The target is a UBP-type domain-containing protein from Streptomyces.

Target sequence: MTLHADPHLALVRPVQPLTPEGCQECLLLGSPWVHLRLCLTCGHVGCCDSSPNKHARRHAAADAHPIVQSFQPGEEWRWCYVHEAFV

Starting nanobody, numbered sequentially like the target: EVQLQASGGGFVQPGGSLRLSCAASGSTSNVFAIGWFRQAPGKEREFVSAIAIRYRDLSYYADSVKGRFTISRDNSKNTVYLQMNSLRAEDTATYYCAPRYGGRQGYRKTYWGQGTQVTVSS

Structure prediction before any mutation:
């Protein structure tokens, strides 16, 4: 797997998950999700693109935080929503 | 199992205010949030607002009520409040509060119970 050299990596900060139990918006709405993504700029936990609501992508766009990490156990990959590539 | 009781509805003129209460009894150990919903006659029930009960100040509002409604909680009374200001005729509905679980539990059937009527009319 080739990692993309992405200028958005400058937005990555040391973060803690804001809602470790699940997607922040889905928990409040009572909605289901499939998988979780951690925003590496602010710690937002959102649901993935296979989920009904796709909150991680929506957060990335709304707050200009394009870099997420998988929040699934045993997964460490990072993704940029702007470049649609692993980083 | 948590039991929720909504109250505080009434009649109010446009531009007026009301505060709704959602009193909780029973166990809240598996509840992430308490949400407010409303249903007008002939319309589908819609989300109004929710507040987390186990996380620091985390809340969410439907666009139609942002800036006019404020959700809050008082843990000492096991009660969630919905302060409704600048009320409009379209806010007329029966208001319900319900527990929110999310995730796989988000497929759980919601038992709405009785609501509280809010009527905004001149």
């Amino acid at each position: 797997m080739t990692l993309h050299a992405d200028p958005h990596l400058a937005l990555v900060r040391p973060v803690q998950p804001l809602t470790p139990e699940g997607c922040q918006e889905c928990l409040l709405l009572g909605s289901p999700w499939v998988h979780l993504r951690l925003c590496l700029t602010c710690g937002h936990v959102g649901c993935c693109d296979s989920s009904p609501n796709k909150h991680a992508r929506r957060h990335a766009a709304a707050d200009a935080h394009p870099i997420v990490q998988s929040f699934q156990p045993g997964e460490e990959w990072r993704w940029c929503y702007v470049h649609e590539a692993f980083v | 199992e948590v039991q929720l009781q909504a109250s505080g509805g009434g009649f109010v003129q446009p531009g007026g205010s009301l505060r709704l209460s959602c009193a909780a009894s029973g166990s809240t150990s598996n509840v992430f949030a308490i949400g407010w919903f409303r249903q007008a006659p002939g319309k589908e029930r819609e989300f109004v607002s929710a507040i987390a009960i186990r996380y620091r100040d985390l809340s969410y509002y439907a666009d139609s009520v942002k800036g006019r409604f404020t959700i809050s909680r008082d843990n000492s009374k096991n009660t969630v409040y919905l302060q409704m200001n600048s009320l409009r005729a379209e806010d007329t509905a029966t208001y319900y509060c319900a527990p929110r679980y999310g995730g796989r539990q988000g497929y759980r059937k919601t038992y709405w119970g009785q609501g509280t009527q809010v009527t905004v009319s001149s």

Every structure and every effect on binding described here comes from computation, not experiment.

## Candidate 1

Problem: Would the nanobody with Phe32Tyr and Ala33Met bind better or worse than its parent, the best design so far?

Solution: Far worse, by prediction. In the parent's CDR1, Phe32 rests against target Leu27 and Leu28, and Ala33 against Leu28. Adding a hydroxyl and a longer side chain may crowd these helical leucines, though the candidate has no reliable pose to show it.

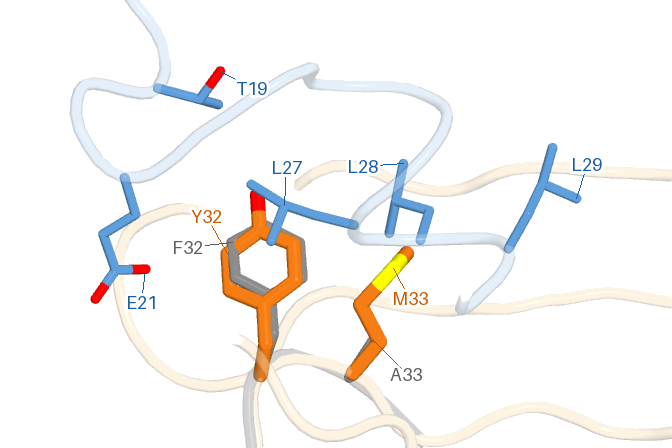
Phe32Tyr and Ala33Met overlaid on the parent's pose near target Leu27 and Leu28, with old side chains gray, new ones orange and target residues blue. The close-ups each come from a single predicted structure, whose polar contacts are dashed; some don't hold up in repeat predictions, and the text doesn't count them.

## Candidate 2

Problem: Do Ala50Arg and Gly106Ala make the nanobody a weaker binder?

Solution: Yes, it is predicted to be weaker. In CDR2, Arg50 keeps alanine's contact with target Leu28 and adds a hydrogen bond to its backbone. In CDR3, Ala106 reaches target Trp33, where glycine only grazed the Gly30 to Pro32 stretch.

The pose shifts, however. Binder Phe32 gains target Thr19, and binder Arg100 bonds to the backbone of Cys26 and Leu27, but binder Ala33, Phe47 and Tyr55 lose Leu28, Leu29 and Pro20, respectively. The new bonds apparently do not repay the lost packing.

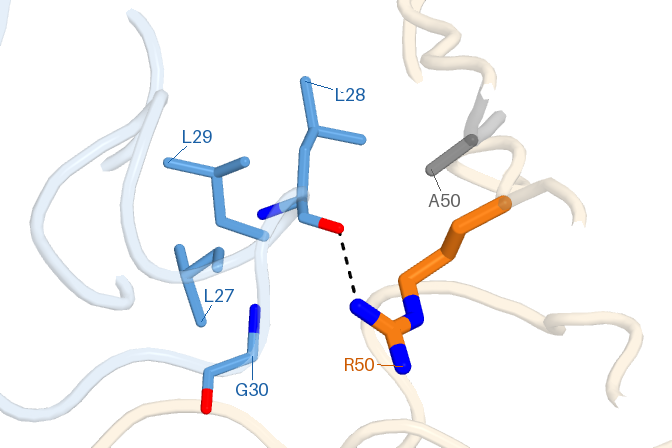
Ala50Arg beside target Leu27, Leu28, Leu29 and Gly30.

## Candidate 3

Problem: What binding outcome is expected from Ile51Leu and Ser59Ile?

Solution: Binding is likely impaired relative to the parent. Both original CDR2 residues only brush target Leu28, and the candidate cannot be placed with confidence. Such faint contacts do not explain the loss.

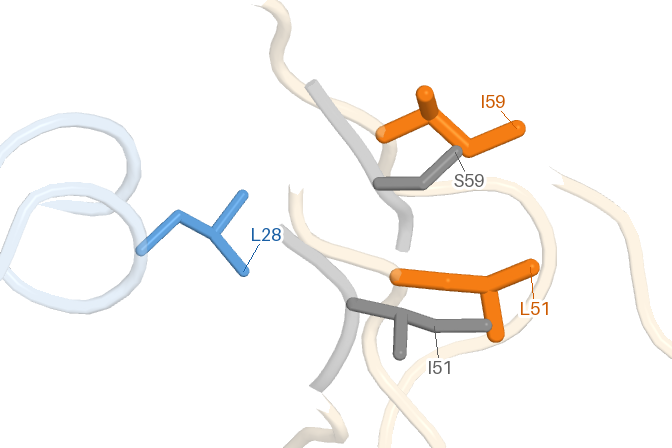
Ser59Ile and Ile51Leu with target Leu28.

## Candidate 4

Problem: Is the Phe32Tyr, Leu58Tyr candidate a weaker or stronger partner for the target?

Solution: Much weaker, the modelling suggests, with no dependable pose. The parent's Leu58 lies against target Gln24 and Leu28, and its Phe32 against Leu27 and Leu28. Two tyrosines may be too bulky or polar for this surface. Phe32Tyr has now appeared in two large losses, though never alone.

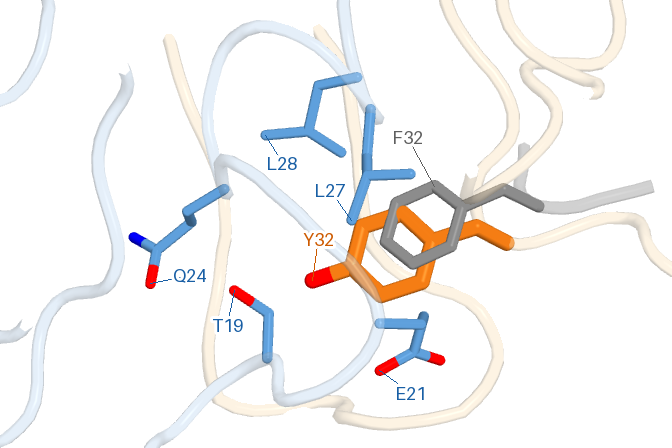
Phe32Tyr with target Thr19, Glu21, Gln24, Leu27 and Leu28.

## Candidate 5

Problem: Would Phe32Asn with Gly106Ala bind better or worse than the parent?

Solution: Better, as computed, so this becomes the parent. Asn32 keeps the contact with target Leu27 but gives up Leu28, so a ring seems unnecessary here. Ala106 settles against target Ser31 and Pro32, its methyl group plausibly filling space that glycine left open. Gly106Ala also appeared in a losing pair, so its value may depend on its partner, and neither change earns sole credit.

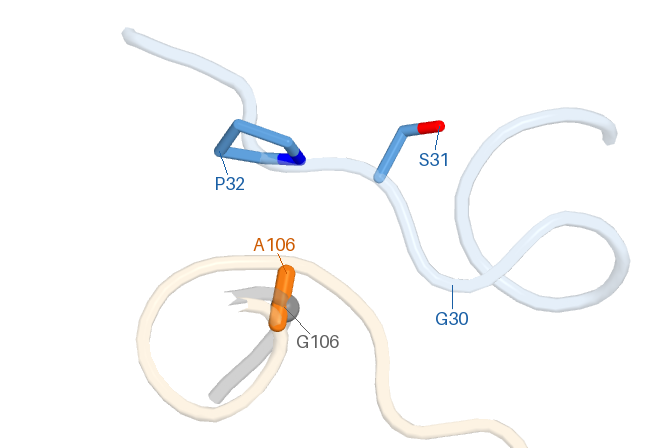
Gly106Ala beside target Gly30, Ser31 and Pro32.

## Candidate 6

Problem: Do Arg54Tyr and Tyr107Leu weaken binding?

Solution: Yes, the prediction is weaker binding. In this parent, Arg54 of CDR2 forms a salt bridge with target Glu21, and Tyr107 of CDR3 leans on target Pro32. Neither replacement holds a lasting contact. Tyrosine lacks the positive charge, and leucine lacks the flat aromatic face that suits a proline ring.

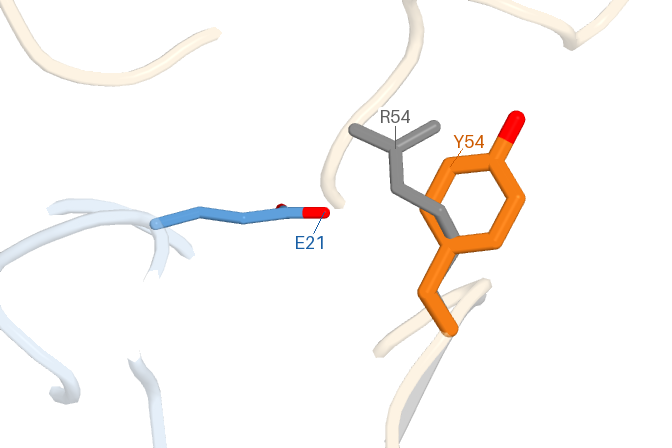
Arg54Tyr with target Glu21.

## Candidate 7

Problem: How are Leu58Tyr and Arg100Phe expected to affect binding?

Solution: It is likely to be severely impaired, and no trustworthy pose emerges. Binder Leu58 normally covers target Gln24 and Leu28, while Arg100 in CDR3 lies along target Leu29 and Gly30. Rigid rings may fit poorly where a compact leucine and a flexible arginine sat.

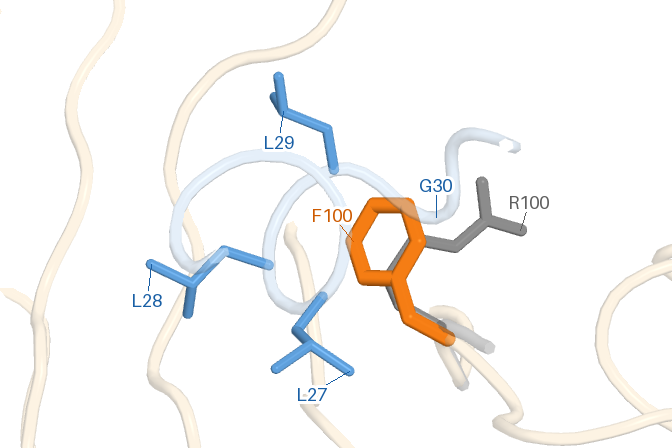
Arg100Phe overlaid on the parent's pose, with target Leu27 through Gly30.

## Candidate 8

Problem: Do Tyr55Leu and Leu58Thr give a weaker or stronger partner?

Solution: A far weaker one, by prediction, with an uncertain pose. The parent's Tyr55, in CDR2, spans target Thr19, Pro20 and Glu21, and hydrogen-bonds to both the backbone and side chain of Glu21. A leucine side chain can make neither bond. Threonine at 58 also offers less hydrophobic surface to target Leu28, so two contact sites probably suffer together.

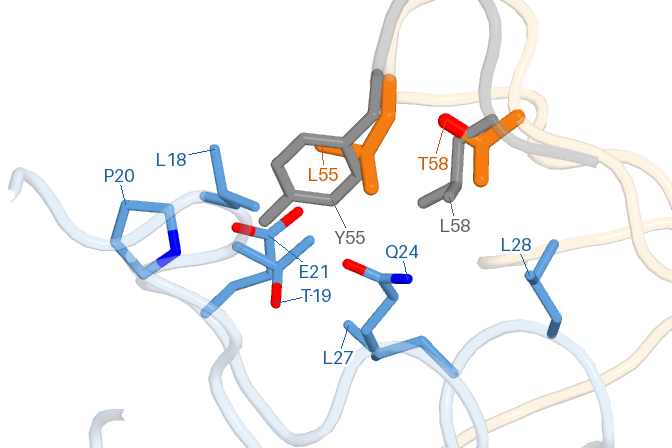
Tyr55Leu and Leu58Thr with target Thr19, Pro20, Glu21, Gln24 and Leu28.

## Candidate 9

Problem: Would Arg100Leu with Gly102Val bind better or worse?

Solution: Far worse in the calculation, which finds no convincing pose. Leucine lacks the reach and charge of the arginine that meets target Leu29 and Gly30. Binder Gly102 skims target Cys26, Leu27, Gly30, Ser31 and Trp33, and with so many near neighbors there may be no room for valine.

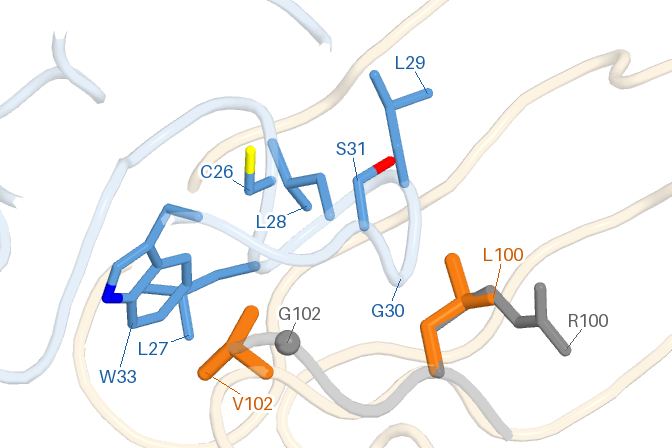
Arg100Leu and Gly102Val overlaid on the parent's pose, with target Cys26 through Ser31 and Trp33.

## Candidate 10

Problem: Do Tyr55Arg and Tyr107Asp make this a weaker binder?

Solution: Yes, it is modelled as weaker. Arg55 still touches target Glu21, forms a salt bridge with it and hydrogen-bonds to the backbone of target Leu18. But tyrosine's packing on Thr19 and Pro20 disappears, as does the bond to the Glu21 backbone. Binder Arg54 also loses its own bridge to Glu21, so one bridge merely replaces another. Meanwhile, the short, charged Asp107 lets go of target Pro32.

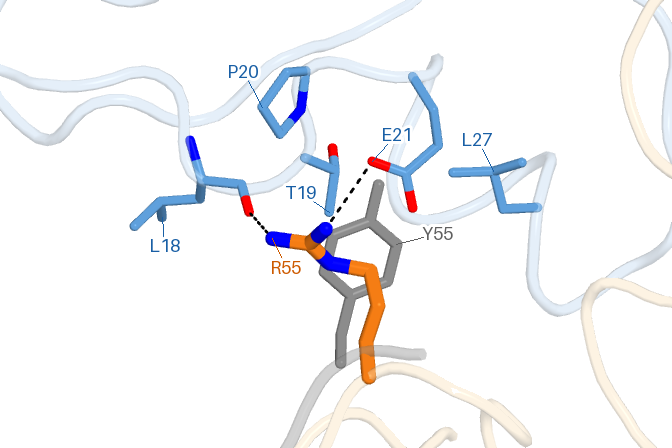
Tyr55Arg with target Leu18, Thr19, Pro20 and Glu21.

## Candidate 11

Problem: What is the expected outcome of Tyr101Ser and Gly102Arg?

Solution: Binding is likely much poorer than the parent's, and the pose is unresolved. Binder Tyr101 has only glancing contact with target Gly30 and Ser31, though it might support CDR3's shape. Arginine at 102 puts a long side chain where glycine passes close to the target, so crowding is again plausible.

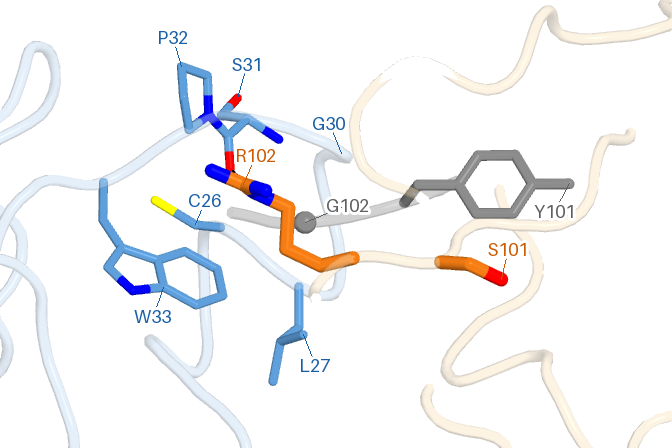
Gly102Arg and Tyr101Ser with target Cys26, Leu27 and Gly30 through Trp33.

## Candidate 12

Problem: Is the Tyr101Asn, Gly103Ser candidate a weaker or stronger partner?

Solution: Far weaker, it appears from the prediction, which yields no firm pose. The parent's Gly103 makes a backbone-to-backbone hydrogen bond with target Ser31. Glycine can adopt angles that other residues resist, so serine may disturb that geometry. Losing the neighboring Tyr101 ring could also contribute.

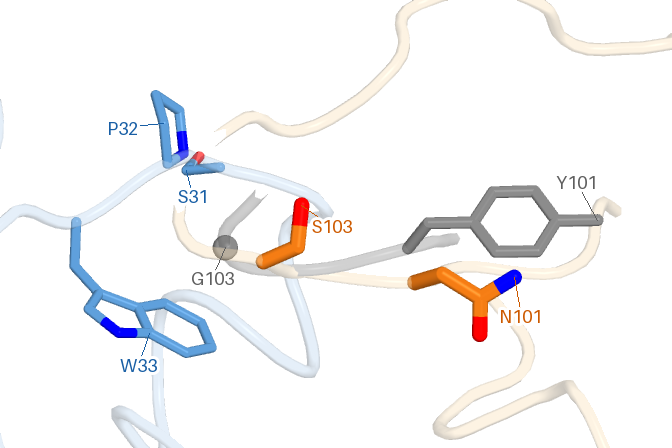
Gly103Ser and Tyr101Asn with target Ser31, Pro32 and Trp33.

## Candidate 13

Problem: Would Ser59Leu with Gly102Tyr bind better or worse?

Solution: Much worse, by prediction, with no reliable placement. Binder Ser59 has just a faint contact with target Leu28. Valine, arginine and now tyrosine at binder position 102 all accompany large losses, which suggests that this spot beside target Gly30 and Ser31 favors glycine, although each came with another change.

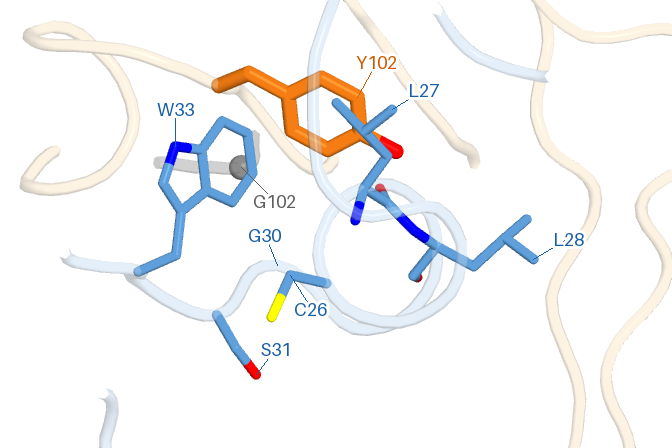
Gly102Tyr overlaid on the parent's pose, with target Cys26, Leu27, Gly30, Ser31 and Trp33.

## Candidate 14

Problem: Do Asp57Gly, Arg104Pro and Gln105Tyr weaken the binder?

Solution: No, the computed binding is stronger, and this becomes the parent. None of the three original residues holds the target steadily, nor do Gly57 and Tyr105. Pro104, however, packs against target Trp33. Proline pairs well with an aromatic ring and may also stiffen CDR3, but its share of the gain is not isolated.

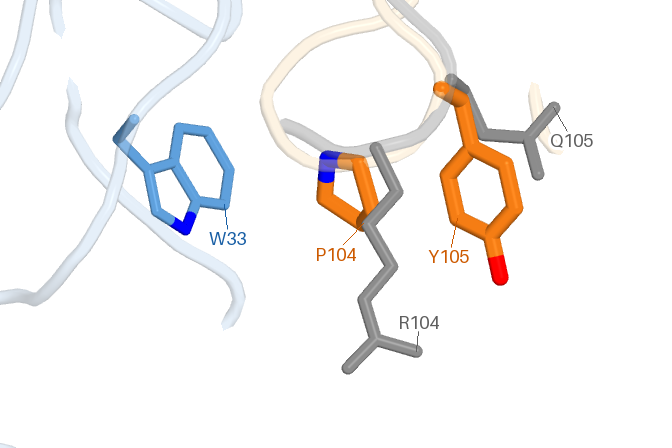
Arg104Pro and Gln105Tyr with target Trp33.

## Candidate 15

Problem: What should be expected from Leu58Ile, Ser59Asn and Gly103Asp?

Solution: Binding is likely greatly impaired, with no credible pose. Isoleucine branches closer to the backbone than leucine and may fit less well against target Gln24 and Leu28, which binder Ser59 next door hardly reaches. Aspartate at 103, like serine earlier, may upset the backbone bond to target Ser31.

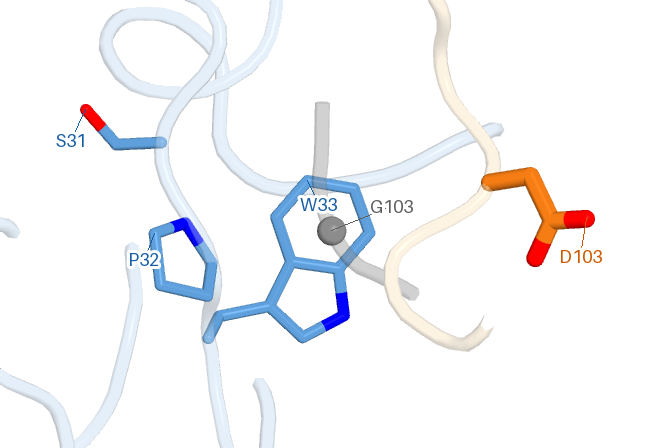
Gly103Asp overlaid on the parent's pose, with target Ser31, Pro32 and Trp33.

## Candidate 16

Problem: Do Ile53Leu and Arg56Pro make a weaker or stronger partner?

Solution: Stronger, according to the prediction, and both changes are kept. Neither position has a persistent target contact before or after, so contacts do not explain the gain. Proline might help shape the CDR2 loop that presents binder Arg54 and Tyr55, but that is conjecture.

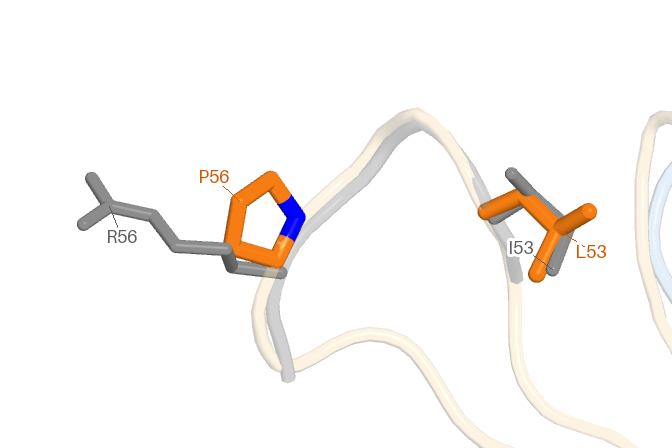
Ile53Leu and Arg56Pro, with no target residue near enough to draw.

## What the target wants

The best design is candidate 16, carrying Phe32Asn, Ile53Leu, Arg56Pro, Asp57Gly, Arg104Pro, Gln105Tyr and Gly106Ala. It is predicted to bind far better than the starting nanobody, with moderate confidence in the interface.

Final sequence: EVQLQASGGGFVQPGGSLRLSCAASGSTSNVNAIGWFRQAPGKEREFVSAIALRYPGLSYYADSVKGRFTISRDNSKNTVYLQMNSLRAEDTATYYCAPRYGGPYAYRKTYWGQGTQVTVSS

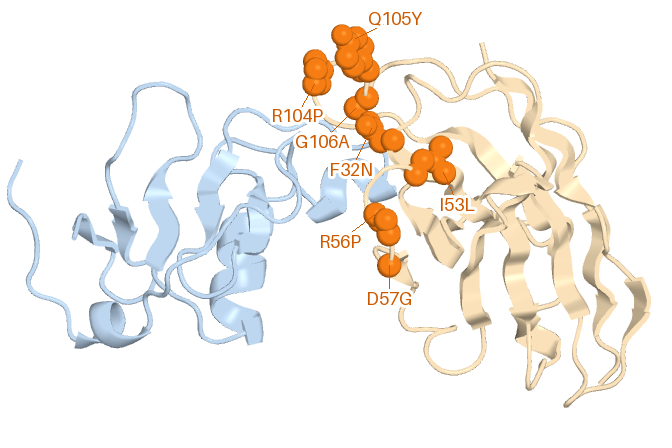
The whole final complex, with the target pale blue, the binder pale orange and side chains that differ from the start as orange spheres.

The predictions favor a close, mostly hydrophobic fit around the target's helical Leu28 and Leu29. Binder Ala33 and Ala50 supply small side chains, Leu58 an aliphatic one, framework Phe47 and Tyr60 aromatic rings, and Arg100 a long, flexible chain. Asparagine suffices at binder position 32, against target Leu27.

At target Glu21, they favor a positive charge at binder position 54 and a tyrosine at 55 that both packs and hydrogen-bonds. Along the target loop from Gly30 to Trp33, they favor glycines at binder positions 102 and 103, compact Pro104 and Ala106, and an aromatic ring at 107.

Since changes always came in groups, advice on any one position is an inference. The predictions discourage added bulk at binder positions 32, 33 and 50, any side chain at 102 or 103, replacing Leu58 or Arg100, and trading established packing for new polar bonds.